Designing a minibinder for ribosomal protein uL24

The target is large ribosomal subunit protein uL24 from Candidatus Niyogibacteria.

Target sequence: MAHIIKKNDSVKILSGKNRGSVGKVLRILSKEGKVVVEGVNIIKKHRRPRRQGEKGQVVQMPSPVHFSNVMLVCPSCSKPNRVKIILDPKGRKSRVCRRCLAGIS

Starting binder sequence: GKTPEELLRIFERFIRDFERLPGADPEIVAYYKLALKHLREEKPTAEDLREIILYHLEISEDLYSEAIRRLFEEYKREIAQ

Predicted starting complex, target first:
Amino acid sequence: MAHIIKKNDSVKILSGKNRGSVGKVLRILSKEGKVVVEGVNIIKKHRRPRRQGEKGQVVQMPSPVHFSNVMLVCPSCSKPNRVKIILDPKGRKSRVCRRCLAGIS
Amino acid sequence: GKTPEELLRIFERFIRDFERLPGADPEIVAYYKLALKHLREEKPTAEDLREIILYHLEISEDLYSEAIRRLFEEYKREIAQ
């Protein structure tokens, strides 16, 4: 499977309730085709009390989004840009920003 | 303009045509199929769906021969109107 989006990339959400949000990729769920993005798709989760008599907590955590719903934000020009895949001289795939032509590692 | 369902049918047809081409990378085909599945579940608006599908068509188009790039261009035009 092609690996267009990597951990630590900045990405823009393309549709749904989080459309237009930008955040850093915290985790890739490769088998599910999903990514966890900082500050995006936040859900509230009730954490169980750790001791009897203690109140539970409500914590906020990002929930995975489909990678089909994110677009890379180029680190060089800091704009949401379409990415192209090129082959280097050794035949390995690399990512290049379509706007500034900078490599994206 | 096109409905979300019409746009998804066009994308599905593109995936089918792309898969039949002799240079098609199986990893890219799997990527497109997974994207189609997710888009059907997400149910974006038609406007968002155009942007998303165009993005997915463009991510690998430069890796292919001129004939394959023409297929991408034909479908990009159909999606955009």
């Amino acid at each position: 499977m092609a690996h267009i989006i990597k951990k630590n990339d900045s990405v823009k959400i393309l549709s749904g309730k989080n459309r237009g949000s930008v955040g850093k990729v915290l985790r890739i769920l490769s088998k599910e085709g999903k990514v966890v993005v900082e500050g995006v798709n936040i859900i509230k989760k009730h954490r169980r009390p750790r001791r009897q008599g203690e109140k539970g907590q409500v914590v906020q955590m990002p929930s995975p989004v489909h990678f089909s719903n994110v677009m890379l934000v180029c680190p060089s020009c800091s704009k949401p840009n379409r990415v192209k895949i090129i082959l280097d001289p050794k035949g390995r795939k690399s990512r290049v920003c379509r706007r500034c032509l900078a490599g994206i590692s | 303009g096109k409905t979300p369902e019409e746009l998804l049918r066009i994308f599905e047809r593109f995936i089918r045509d792309f898969e039949r081409l002799p240079g098609a990378d199986p990893e890219i085909v799997a990527y497109y199929k997974l994207a189609l599945k997710h888009l059907r579940e997400e149910k974006p608006t038609a406007e968002d769906l155009r942007e998303i599908i165009l993005y997915h068509l463009e991510i690998s188009e430069d890796l292919y021969s001129e004939a394959i790039r023409r297929l991408f261009e034909e479908y990009k035009r159909e999606i955009a109107q």

Every structure and binding effect described here is a computed prediction, and none is measured.

For the binder's D48E variant, in which direction does binding move, if at all?

Prediction: Upward; binding improves. The starting design has no reliable placement on the target. Glu48, in the binder's third helix, rests against target Ser15 and Arg19, forms a salt bridge with that arginine and hydrogen-bonds to the Gly16 backbone. One extra methylene probably brings the carboxylate within reach. This design becomes the parent sequence.

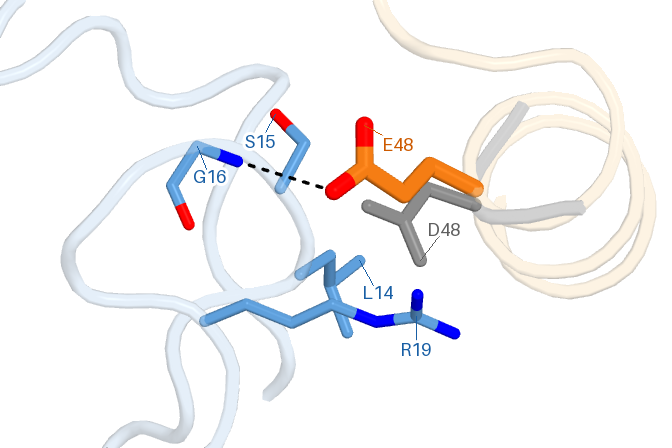
D48E, with the old side chain gray, the new one orange, and target Leu14, Ser15, Gly16 and Arg19 blue. Each close-up shows one of several predicted models, with close polar atoms joined by dashes; the discussion ignores those that don't recur across predictions.

Does the I59Q variant hold the target more tightly?

Prediction: Seemingly not; its grip loosens. Ile59, in the third helix, touches target Ile4 and Ile85 and shares a backbone hydrogen bond with the latter. With glutamine, the binder's placement becomes uncertain, perhaps because an amide suits these greasy neighbours poorly. The parent keeps Ile59.

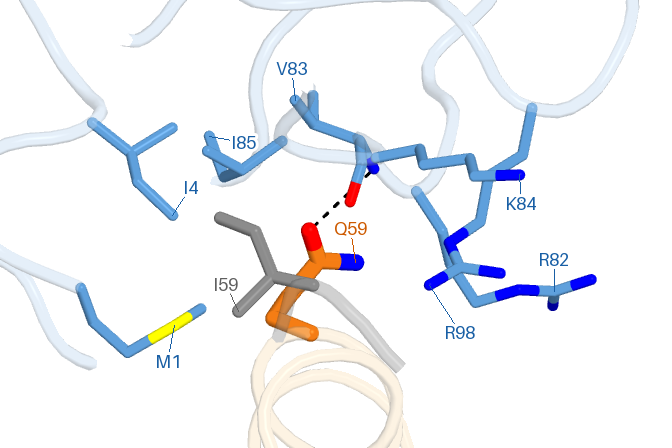
I59Q beside target Ile4, Val83, Lys84 and Ile85.

Does P44N bring stronger binding than the parent sequence has?

Prediction: No; binding is about the same. Pro44, in a binder loop, leans on target Ser15. Asparagine hydrogen-bonds to that serine instead, and binder Glu42 gains a hydrogen bond to target Asn69. The trade appears even, and the replacement is not kept.

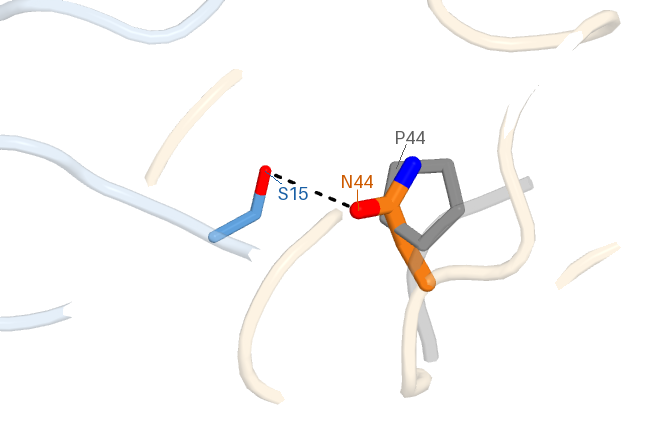
P44N next to target Ser15.

Does the design with both L34K and E58D gain or lose affinity?

Prediction: It loses affinity. In the parent, Leu34 of the second helix meets target Phe67, while Glu58 of the third forms a salt bridge with target Arg82 and a backbone hydrogen bond to Arg98. The variant cannot be placed reliably. A charge beside the aromatic ring or a shortened acid could be responsible, but neither is tested alone. Both are dropped.

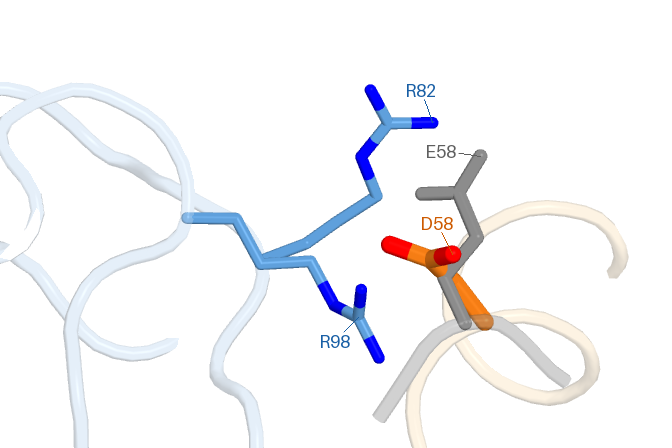
E58D with target Arg82 and Arg98.

Does S60F raise binding?

Prediction: It does. Ser60, in the third helix, has no lasting contact, whereas phenylalanine reaches target Ala2, Ile4 and Ile85. Covering this nonpolar patch plausibly explains the gain. Elsewhere, binder Glu41 gains a hydrogen bond to target His66 and binder Tyr55 meets target Val83, though binder Glu51 loses its salt bridge to target Lys12. S60F joins the parent sequence.

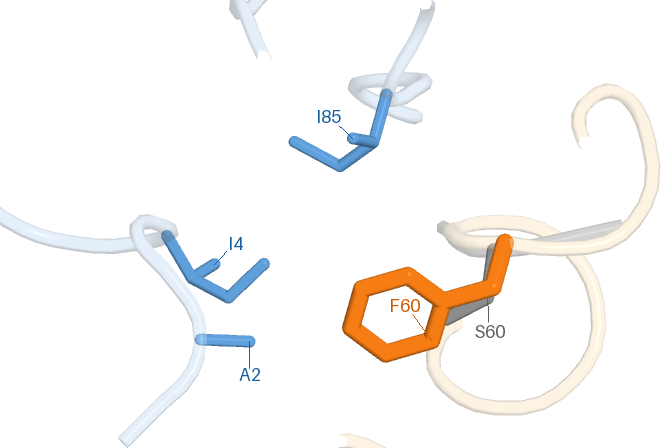
S60F among target Ala2, Ile4 and Ile85.

Which way, if either, does binding shift with I59R?

Prediction: Downward; binding deteriorates sharply. Arginine keeps the contact with target Ile4 and the backbone bond to Ile85, and adds a hydrogen bond to the Ile4 backbone. Binder Glu27 gains polar links to target Met1 and Lys93, while binder Tyr55 leaves target Val83. The new bonds may not repay the cost of putting a charge in nonpolar surroundings. Ile59 stays.

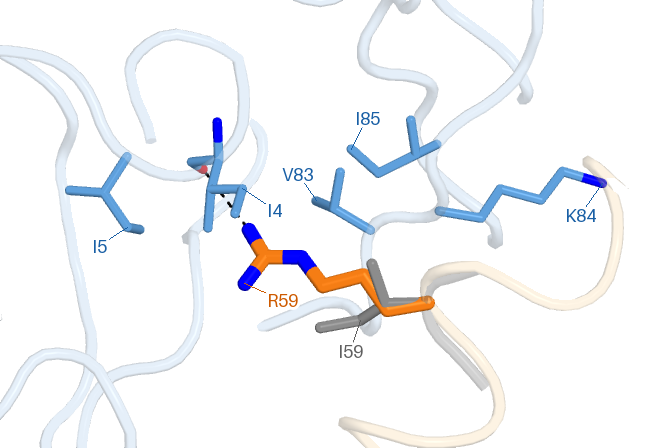
I59R near target Ile4, Ile5, Val83 and Ile85.

With Phe60 now present, does I59Q give a tighter hold?

Prediction: Seemingly not; the grip loosens again. This time the binder settles on the target, and glutamine preserves the interactions with target Ile4 and Ile85. However, binder Glu41, Tyr55 and Asp62 lose their respective links to target His66, Val83 and Lys84. Position 59 seems to prefer a nonpolar side chain, and the parent is unchanged.

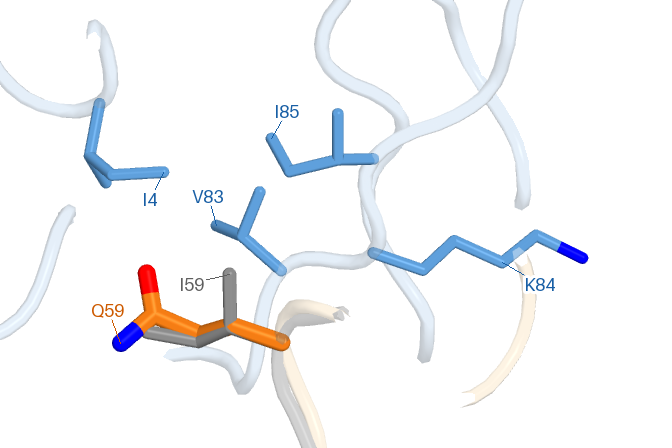
I59Q with target Ile4, Val83, Lys84 and Ile85.

Do Y31E and E47Y together strengthen binding over the parent sequence?

Prediction: No, binding weakens. Tyr31, in the second helix, lies against target Met1, Ile4 and Phe67. Glutamate keeps Phe67 but trades the others for contacts and hydrogen bonds with Ala2 and His3. Position 47, in the third helix, only grazes target Arg19 with either side chain. Lost aromatic packing is a plausible cause, though the pairing leaves this unsettled. Neither replacement is kept.

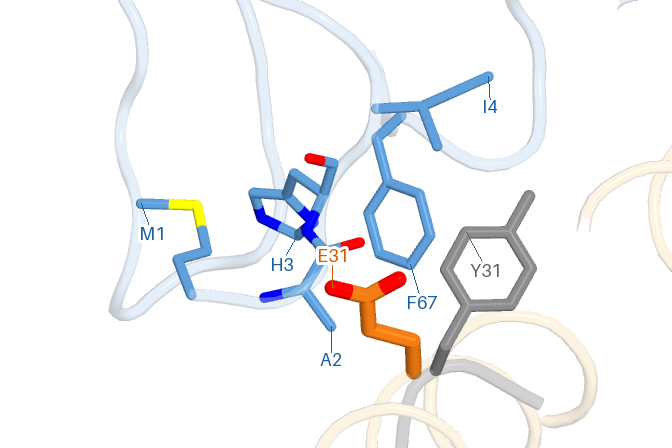
Y31E beside target Met1, Ala2, His3, Ile4 and Phe67.

Is affinity gained or lost with H38Y?

Prediction: It is lost. His38, in the second helix, touches target Gly33, His66 and Phe67 and hydrogen-bonds to His66. Tyrosine still touches His66 but bonds to the backbone of target Glu32 instead. The longer side chain may fit less well, despite new packing by binder Leu34 and Ile59. His38 remains.

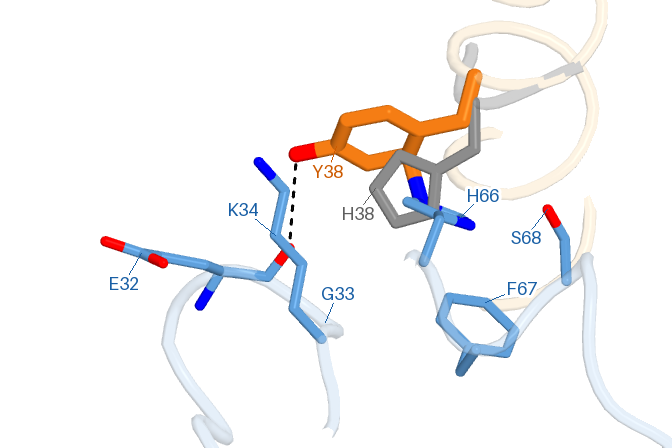
H38Y among target Glu32, Gly33, His66 and Phe67.

Does H38L raise binding?

Prediction: It doesn't; it lowers it. Leucine sits against target His66, Phe67 and Ser68, but its side chain cannot hydrogen-bond, and binder Glu41 also loses its bond to His66. Taken with tyrosine, this suggests that histidine's size and polarity both matter. The parent stands.

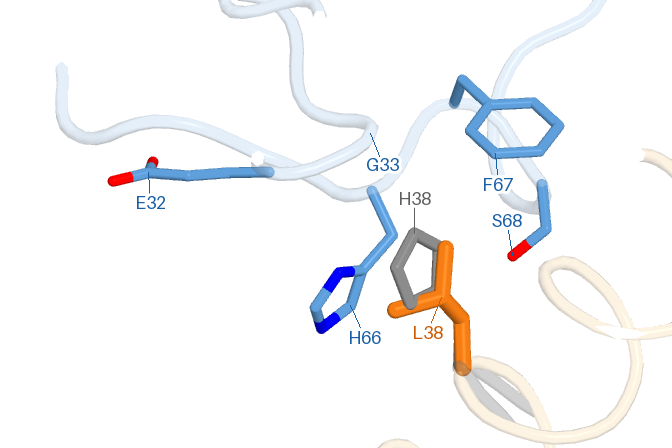
H38L near target His66, Phe67 and Ser68.

For L54D, what is the direction of any change in binding?

Prediction: Upward; binding improves. Leu54, in the third helix, makes no consistent contact, while aspartate forms a salt bridge with target Arg82, a likely source of the gain. Binder Leu34, Leu39 and Glu51 also pick up packing, although binder His38 loses some and Glu41 loses a hydrogen bond. L54D is carried forward.

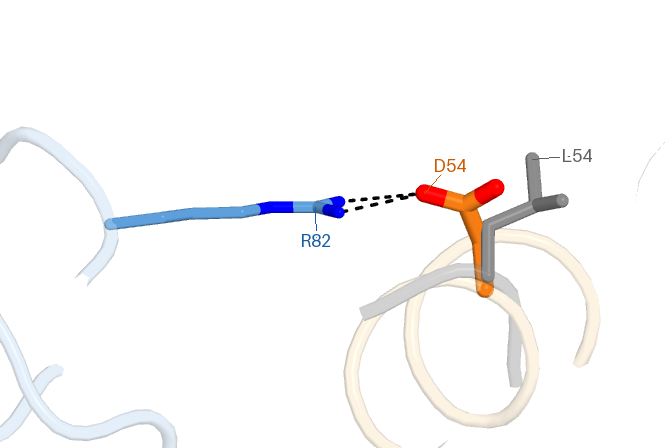
L54D next to target Arg82.

Does the E48L variant hold on more tightly?

Prediction: Seemingly not; its grip loosens greatly. Binder Glu48 lies along target Ser15 and Arg19 and hydrogen-bonds to the Gly16 backbone. Leucine's side chain cannot make that bond, and no dependable arrangement emerges. Since aspartate also leaves the placement uncertain, this site appears to need both reach and a polar tip. Glu48 stays.

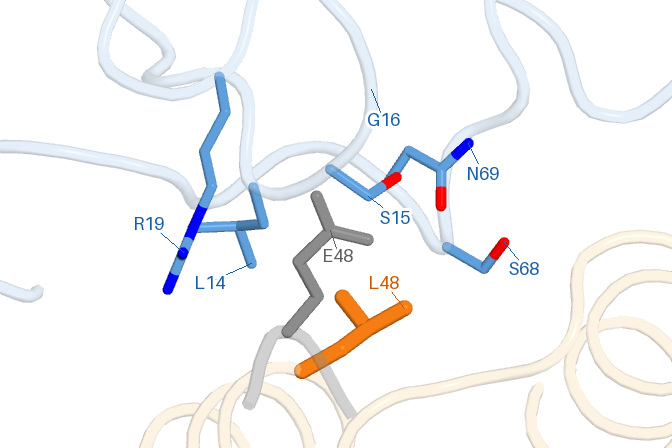
E48L laid onto the earlier design's pose, with target Ser15, Gly16 and Arg19.

Does combining H38R with D62E bring stronger binding than the parent's?

Prediction: No, binding weakens greatly. In this parent, His38 touches target His66 and hydrogen-bonds to Ser68, while Asp62 of the third helix forms a salt bridge with target Lys84. With both side chains lengthened, the binder has no convincing placement. Other replacements of His38 also fare poorly, but D62E could contribute. Both are discarded.

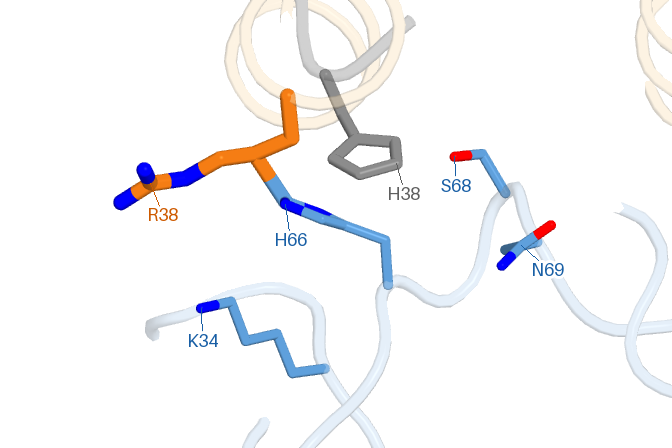
H38R beside target Lys34, His66, Ser68 and Asn69.

Does the I52M variant gain or lose affinity?

Prediction: It loses a great deal. Ile52, in the third helix, rests on target Leu14; methionine keeps that contact and reaches Asn69. Binder Glu48 gains a salt bridge to target Arg19 but loses its Gly16 bond, and binder Leu34 and Glu51 lose packing. Branched isoleucine may seat the helix better, though the contacts hardly explain so large a drop. The parent keeps Ile52.

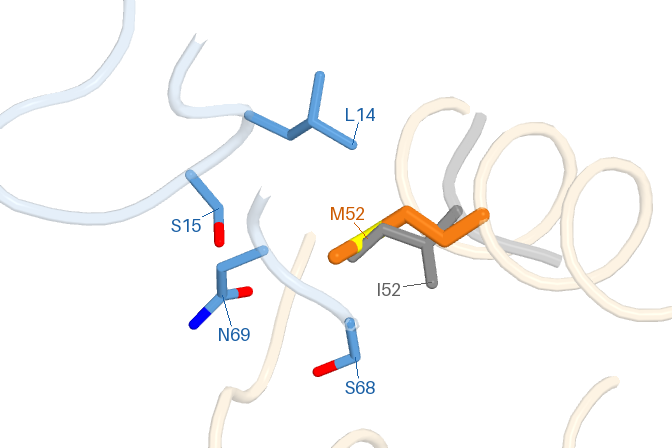
I52M with target Leu14, Ser15, Ser68 and Asn69.

Would L63H raise binding?

Prediction: It wouldn't; it lowers it. Leu63, in the third helix, nestles against target Ile85, Ile86, Leu87 and Lys93. Histidine loses both isoleucines, suggesting that a polar ring covers this largely nonpolar strand less well. Leu63 is retained.

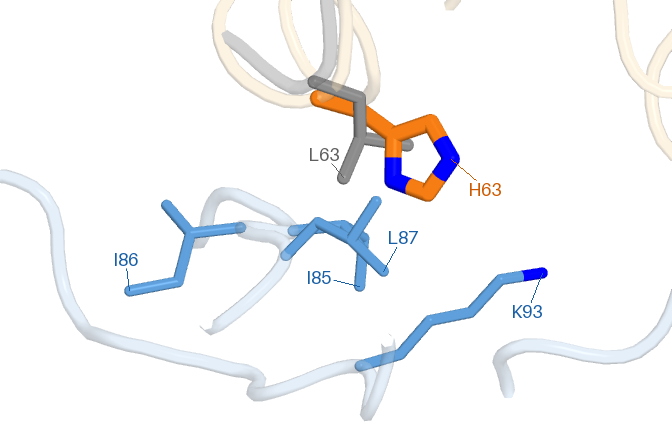
L63H among target Ile85, Ile86, Leu87 and Lys93.

In which direction, if any, does Y55F move binding?

Prediction: Downward, and steeply. Tyr55, in the third helix, presses against target Met71 and Arg82 and hydrogen-bonds to the Leu72 backbone. Phenylalanine preserves that packing but lacks the hydroxyl, and the bond disappears. Other contacts shift both ways, so this bond is the likeliest explanation. Tyr55 stays.

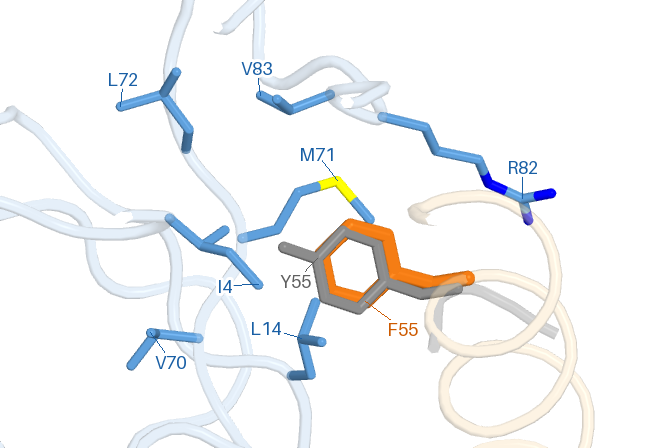
Y55F near target Met71, Leu72 and Arg82.

Does the design with I28K and I59L grip the target more tightly?

Prediction: Seemingly yes. Ile28, in the second helix, only brushes target Lys93; lysine puts a like charge nearby, and binder Asp25 loses its salt bridge to Lys93. Binder Leu59 keeps the packing and backbone bond with target Ile85 while exchanging Ile4 for Lys84. These contacts do not clearly explain the gain, and neither replacement can be credited alone. Both are kept.

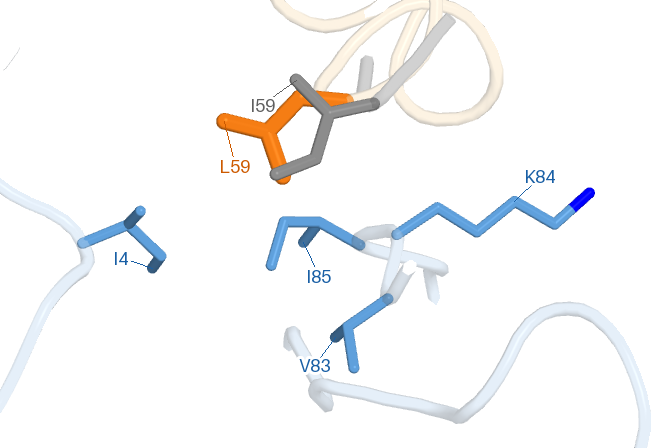
I59L beside target Ile4, Val83, Lys84 and Ile85.

The best design overall carries I28K, D48E, L54D, I59L and S60F. Its interface is modelled with confidence, and it is predicted to bind far better than the start.

Final sequence: GKTPEELLRIFERFIRDFERLPGADPEKVAYYKLALKHLREEKPTAEELREIIDYHLELFEDLYSEAIRRLFEEYKREIAQ

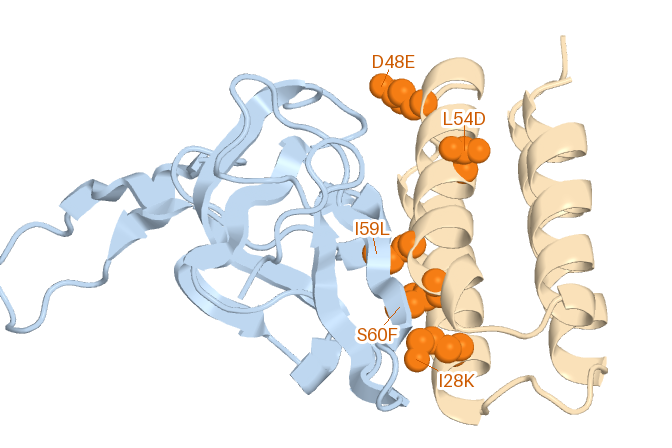
The final complex, with the target pale blue, the binder pale orange and side chains that differ from the start as orange spheres.

What, then, does this target want from a binder? The predictions favor an interface carried mainly by the third helix and anchored by hydrogen bonds to the target's backbone: Glu48 to target Gly16, and Tyr55 to target Leu72. They also favor acids facing the target's basic residues, with binder Glu51 near target Arg19, Asp54 near Arg82, Glu58 near Arg82 and Arg98, and Asp62 near Lys84.

Around these, the models prefer well-fitted nonpolar side chains: branched Ile52 on target Leu14, and leucine or isoleucine at 59, aromatic Phe60 and Leu63 around target Ile85. On the second helix, they favor His38 beside target His66, and probably Tyr31 and Leu34 on target Phe67, though those two are changed only alongside other replacements.

The predictions argue against polar or charged residues at 59, histidine at 63, a shorter or nonpolar side chain at 48, and removing the hydroxyl at 55. Even conservative replacements such as I52M and Y55F can be very costly in the models, and added contacts, as with I59R, need not mean better predicted binding.